# Remodelling a minibinder against a UPF0033 domain

The starting design was an 89-residue helical minibinder, set against a UPF0033 domain-containing protein from the TACK group.

Target sequence: MRRNTRFIDLRGQKSPFALIRIAKEVKKAKPDEILEFLVDDPETVDEVSPWSERTGNKIISMKKEDSSWIIRIRRRS

Starting binder: RSEFESVAALMAKMAKLLGLSLDPVEEFSKYSSSESKDLIRRLQDYLISALADLGIDSEEELENVDEETAAEMREVYNELVELIKEYNQ

In silico complex, binder last:
């Protein structure tokens, strides 16, 4: 059995472009699809939670590893 | 004088610069309320969605527009960021 989780590496991208890329990829995803983003911009990390709440997408997990964050987001239904 | 009018004007300016067919007043009328504490974030989300639709999702894509348009887009974004910082304080 395979997980259909897409991984998008956004290290080196700053706000707002990292969040714009997240929004673009989530829009392209299927309903309820889970995407994984690797982010190293602290401003983007602060922005993604409020963005997800207002757009109806759900943050499944957010883990910090060294200077990066691994953020898993489920596209709304 | 409201923060909503300032952000809506910036959003309309950005839409015109990008050639978008959008009406920020109509889009935000269902989100505007007297209790909206994060109206600026709602308008930011709208801008982010519009830029994603246009594929302007990196600094490289911004460099592919003419210099005058890029300067105006940066100015609009910087003003939104400043408003968001005031909201977070």
């Amino acid at each position: 059995m395979r997980r259909n989780t897409r991984f998008i590496d956004l290290r080196g991208q700053k706000s707002p472009f990292a969040l714009i890329r997240i929004a673009k990829e989530v829009k392209k995803a299927k309903p309820d699809e889970i995407l994984e983003f690797l982010v190293d911009d602290p401003e983007t990390v602060d922005e993604v939670s409020p963005w997800s709440e207002r757009t109806g997408n759900k943050i499944i997990s957010m883990k910090k590893e060294d200077s990066s964050w691994i953020i898993r987001i489920r596209r709304r239904s | 004088r409201s923060e909503f009018e300032s952000v809506a004007a910036l959003m309309a300016k950005m839409a015109k610069l990008l050639g978008l067919s959008l009406d920020p007043v109509e889009e935000f009328s269902k989100y505007s309320s007297s209790e909206s504490k994060d109206l600026i974030r709602r308008l930011q989300d709208y801008l982010i969605s519009a830029l994603a639709d246009l594929g302007i999702d990196s600094e490289e894509e911004l460099e592919n527009v003419d210099e005058e348009t890029a300067a105006e887009m940066r100015e609009v974004y910087n003003e939104l960021v400043e408003l968001i910082k005031e909201y977070n304080q």

Every structure and outcome here was computed, and none was measured.

The binder lay with its third helix across a largely helical target surface. Its I48, L51 and A52 met a patch formed by target L19, I20, A23 and K24, while its E59 and L62 rested on target F17. Salt bridges joined binder D45, D53 and D57 to target R54, K27 and K24, respectively.

## Design 1

R1->I/K13->L came out ahead in the prediction and was carried forward. Neither binder position held a steady target contact before or after. Nearby, however, binder S6 gained a hydrogen bond to target S15, and binder L10 settled against target P16 and F17, while binder Y77 left P16. Removing two positive charges may have helped the first helix seat itself, though neither change can be credited alone.

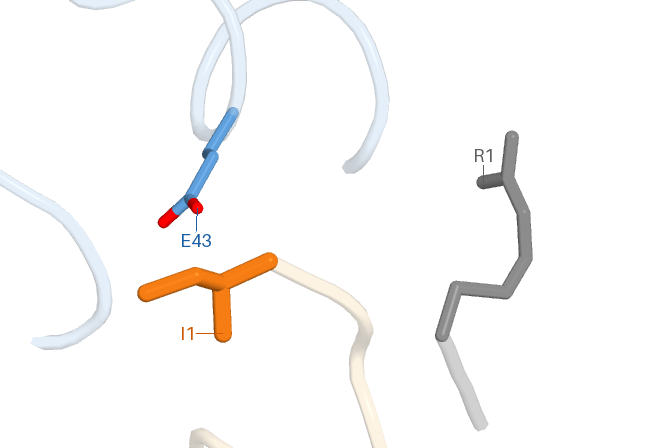
R1->I near target E43, with the old binder laid onto the new pose, the old side chain gray, the new one orange and the target blue. Only one of the repeated predictions is pictured each time, with dashes for its possible hydrogen bonds; some don't hold up in repeat predictions, and the text doesn't count them.

## Design 2

D57->T was predicted to be helpful and was kept. In the binder loop after helix 3, aspartate had formed salt bridges with target R21 and K24. Threonine gave these up, packing against both residues and target I20. Its methyl group may have suited the isoleucine and the long hydrocarbon stems of the basic side chains.

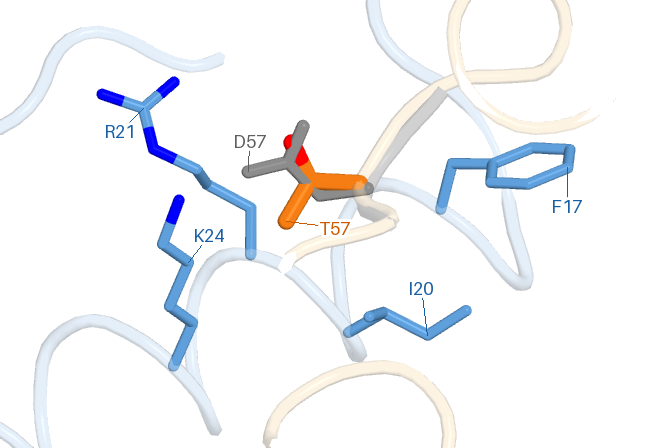
D57->T with target F17, I20, R21 and K24.

## Design 3

With E5->R, the design moved ahead in the prediction and became the best design so far. The glutamate in binder helix 1 had made no lasting contact, whereas arginine grazed target E43. A positive charge plausibly suited this acidic edge of the target better than a negative one.

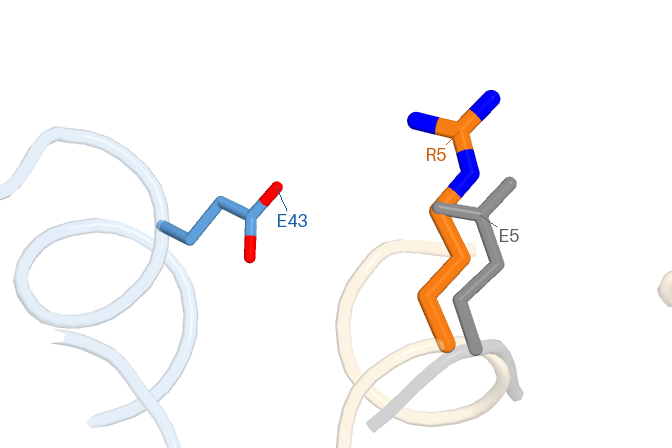
E5->R beside target E43.

## Design 4

R41->F/A52->Y fell far behind in the prediction and was dropped. Binder R41 had rested on target P50 and R54, and binder A52 on target A23, K24 and K27. The variant could not be placed reliably on the target. Tyrosine may have been too bulky for the space alanine occupied, but the two changes were not tested separately.

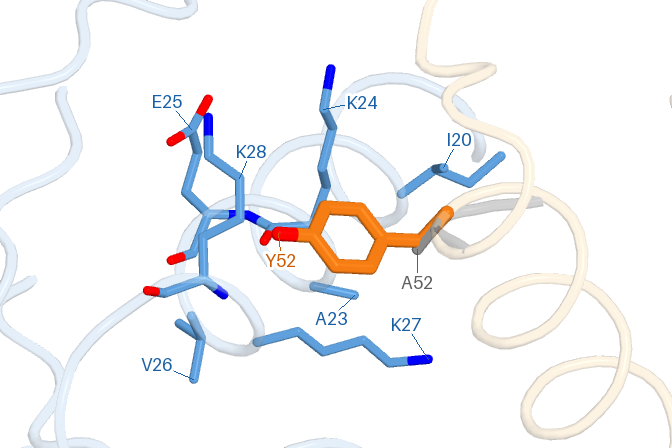
A52->Y, laid onto the earlier design's pose, among target residues including I20, A23, K24 and K27.

## Design 5

S6->G was predicted to be harmful, so serine stayed. In binder helix 1, it had hydrogen-bonded to target S15 and E47 and pressed against P16; glycine only brushed P16. Binder Q44 also lost a hydrogen bond to target R54, and binder L62 lost its packing on target F17. Having no side chain at this spot may have weakened the fit or loosened the helix.

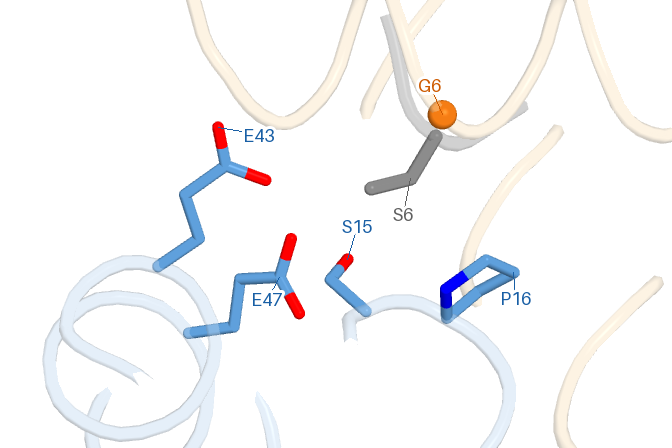
S6->G with target S15, P16, E43 and E47.

## Design 6

I56->E came out far behind in the prediction and was discarded. Both side chains at this binder loop position merely skimmed target I20, and binder E3 lost contact with target E47. These differences hardly explained so large a setback. Isoleucine may have supported the loop from within the binder, a role poorly suited to a charged group.

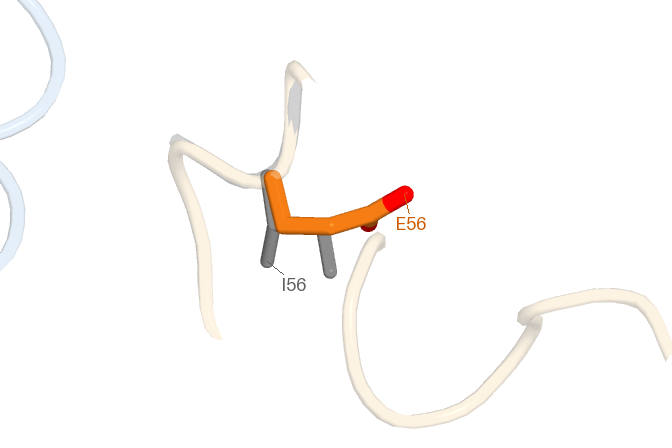
I56->E, with no target residue near enough to be drawn.

## Design 7

The prediction put E59->P ahead, and it was retained. Early in binder helix 4, proline lay against target F17, as glutamate had. Its nonpolar ring probably made a better partner for an aromatic face, and proline is often well accommodated at the start of a helix. Meanwhile, binder S2 shifted from target E43 to E47, which binder E3 left.

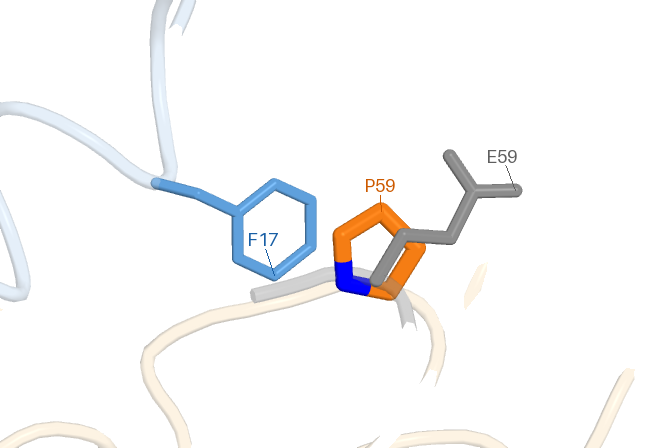
E59->P beside target F17.

## Design 8

Q44->H/S58->T was predicted to help and gave a new best design so far. In binder helix 3, glutamine had only grazed target L19 and E47, whereas histidine hydrogen-bonded to E47. Binder position 58 stayed in light contact with target F17. Binder S6 gained packing on target P16, and binder S49 lost a backbone hydrogen bond to target K27. The histidine's bond was a possible cause of the gain, but neither change was isolated.

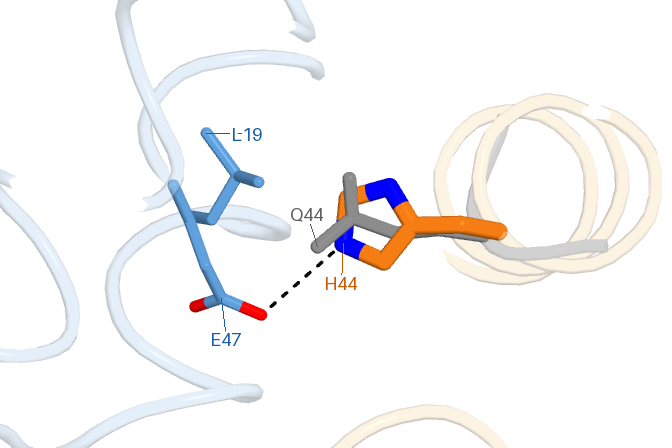
Q44->H with target L19 and E47.

## Design 9

I48->V/V76->I was predicted to be harmless but no better, and was not kept. Valine at binder position 48 still packed against target L19 and I20, suggesting that a smaller branched side chain sufficed. Binder position 76 stayed off the interface. Binder H44 lost its hydrogen bond, while binder S2 and R5 gained bonds to target E47 and S15, respectively.

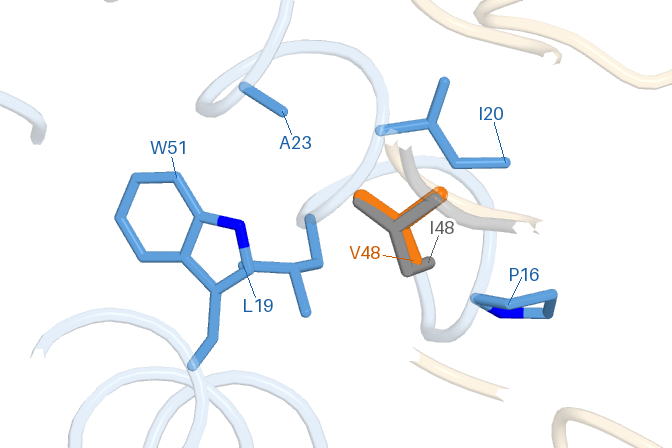
I48->V among target P16, L19, I20, A23 and W51.

## Design 10

E35->A came out level in the prediction, leaving the best design so far unchanged. Neither residue at this site in binder helix 3 engaged the target steadily. The bond from binder H44 to target E47 disappeared again without evident cost, suggesting that it was dispensable.

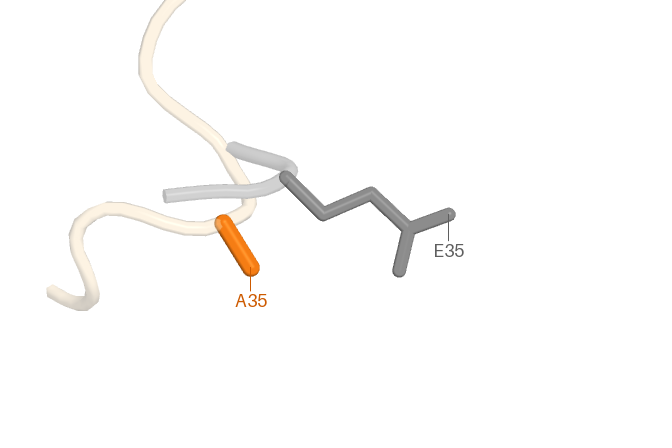
E35->A, with no target residue within drawing range.

## Design 11

I56->F was predicted to be very harmful and was rejected. Phenylalanine brushed target F17 as well as I20, while binder E3 lost its packing on target P50 and binder H44 its bond to target E47. Design 9 had lost both harmlessly, so they offered little explanation. With a charged and an aromatic replacement both far behind, the binder loop seemed to depend on isoleucine's size and shape as well as its hydrophobicity.

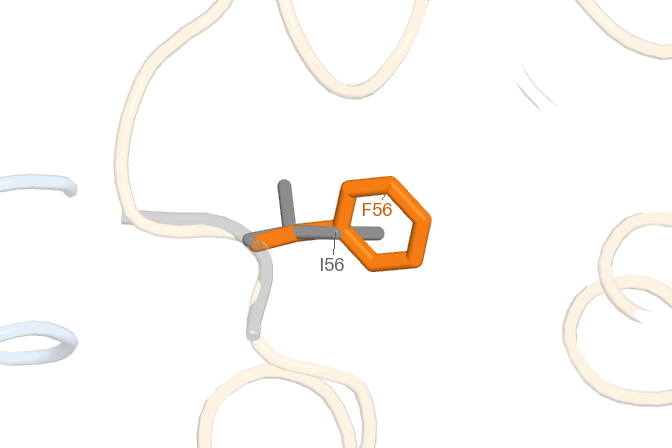
I56->F, with no target residue close enough to appear.

## Design 12

S2->A made no appreciable difference to the prediction and was not adopted. At the start of binder helix 1, alanine rested on target E47 just as serine had, so the hydroxyl appeared to add little.

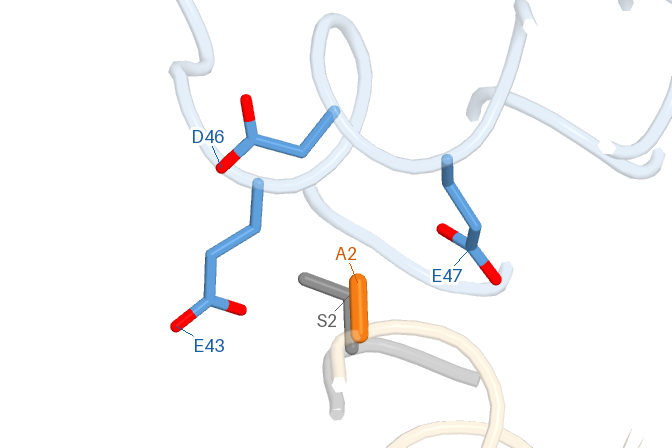
S2->A with target E43, D46 and E47.

## Design 13

A8->V was predicted to be neutral, and alanine was retained. Neither side chain at this position in binder helix 1 made steady contact, so the added bulk apparently had nothing on the target to grip. Binder H44 again lost its hydrogen bond.

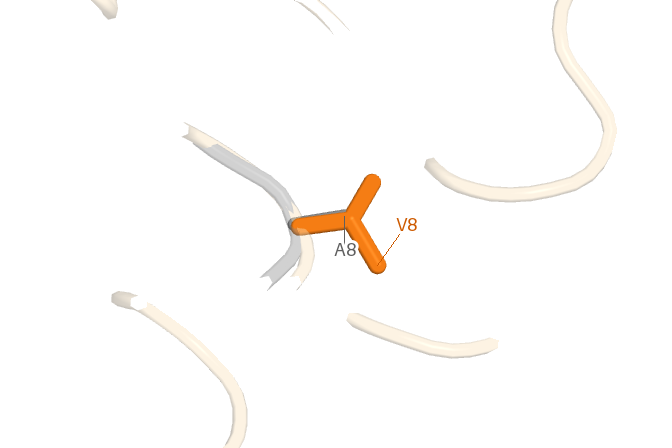
A8->V, with no target residue near enough to show.

## Design 14

S34->E/I48->V finished about even in the prediction and was set aside. Binder position 34 remained off the interface, and binder V48 again covered target L19 and I20. Binder S2 and E3 gained contacts with target E47, while binder E3, S6 and H44 lost theirs with target P50, P16 and E47, respectively. The contacts at this end of the interface seemed able to rearrange at little cost.

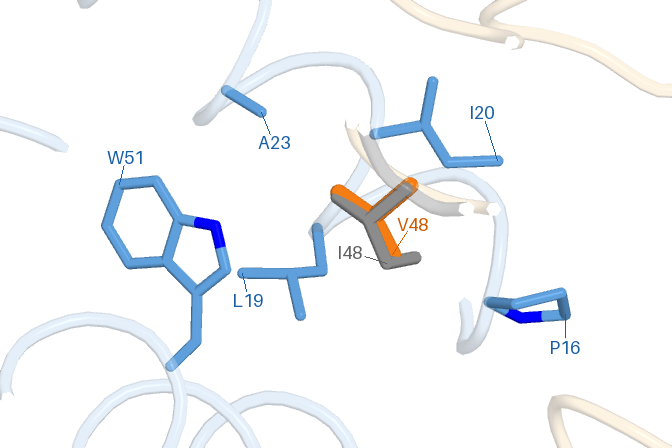
I48->V with target P16, L19, I20, A23 and W51.

## Design 15

R41->Q was predicted to be harmless, without earning a place in the design. Glutamine in binder helix 3 kept arginine's packing on target R54 but not on P50, and binder E3 and H44 lost their contacts with target P50 and E47. Removing a positive charge beside the target's arginine might have been expected to help, but no net gain appeared.

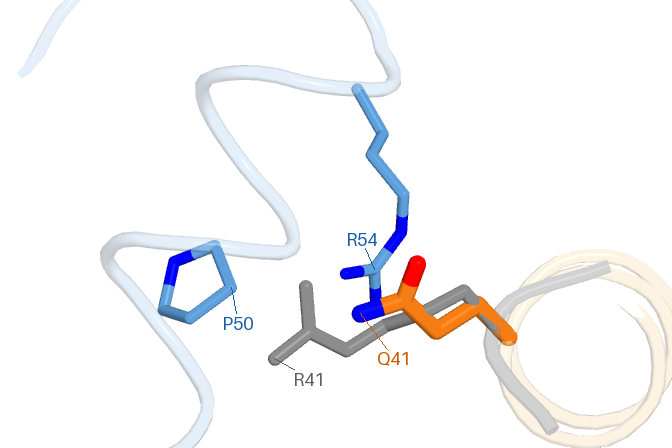
R41->Q beside target P50 and R54.

## Design 16

S6->A/R41->G came out neither ahead nor behind in the prediction and was not carried forward. Binder A6 lightly touched target S15, P16 and E47 without serine's hydrogen bonds, and binder G41 only skimmed target R54. Unless the changes offset each other, neither those bonds nor a side chain at 41 was essential. Glycine's penalty at position 6 therefore more likely reflected lost bulk or local helix stability. The tolerance at 41 also made A52->Y the likelier source of trouble in design 4.

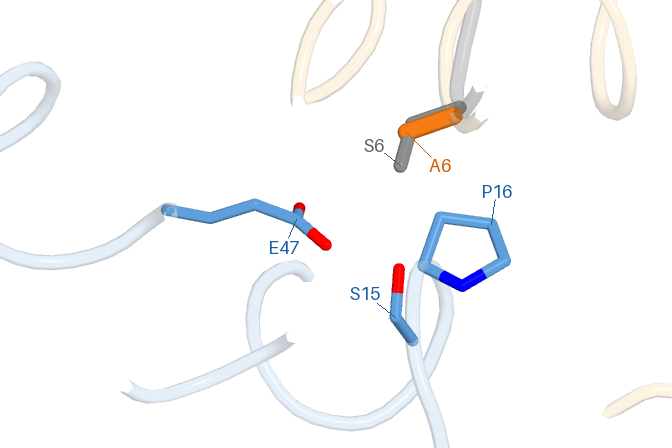
S6->A with target S15, P16 and E47.

## The best design overall

Design 8 was the best overall, carrying R1->I/E5->R/K13->L/Q44->H/D57->T/S58->T/E59->P. It came out far ahead of the starting design in the prediction, with a confidently modelled interface in which binder L13 packed on target F17 and binder R5 formed a salt bridge with target E43.

Final binder: ISEFRSVAALMALMAKLLGLSLDPVEEFSKYSSSESKDLIRRLHDYLISALADLGITTPEELENVDEETAAEMREVYNELVELIKEYNQ

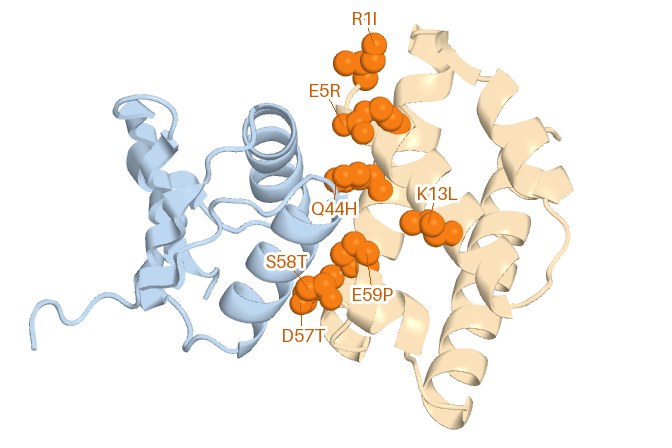
The whole final complex, with the target pale blue, the binder pale orange and side chains that differ from the start as orange spheres.

## What this target wants from a binder

The predictions favored nonpolar cover for target P16, F17, L19 and I20, supplied by binder L10, L13, I48, L51, P59 and L62. Valine also served at 48. Proline was preferred to glutamate at 59, and threonine to aspartate at 57, even at the cost of salt bridges.

Around that patch, the favored design matched the target's charges, with binder R5 opposite target E43, and binder D45 and D53 opposite target R54 and K27, although those two aspartates were never varied. Binder position 6 appeared to need a small side chain, serine or alanine, while position 41 tolerated glutamine or glycine. Histidine at 44 arrived with a gain, but its hydrogen bond seemed optional.

The predictions argued against glycine at binder position 6 and, less certainly, against a bulky residue at 52, where alanine fitted against target A23, K24 and K27. They strongly favored keeping binder I56 over glutamate or phenylalanine, even though it scarcely reached the target.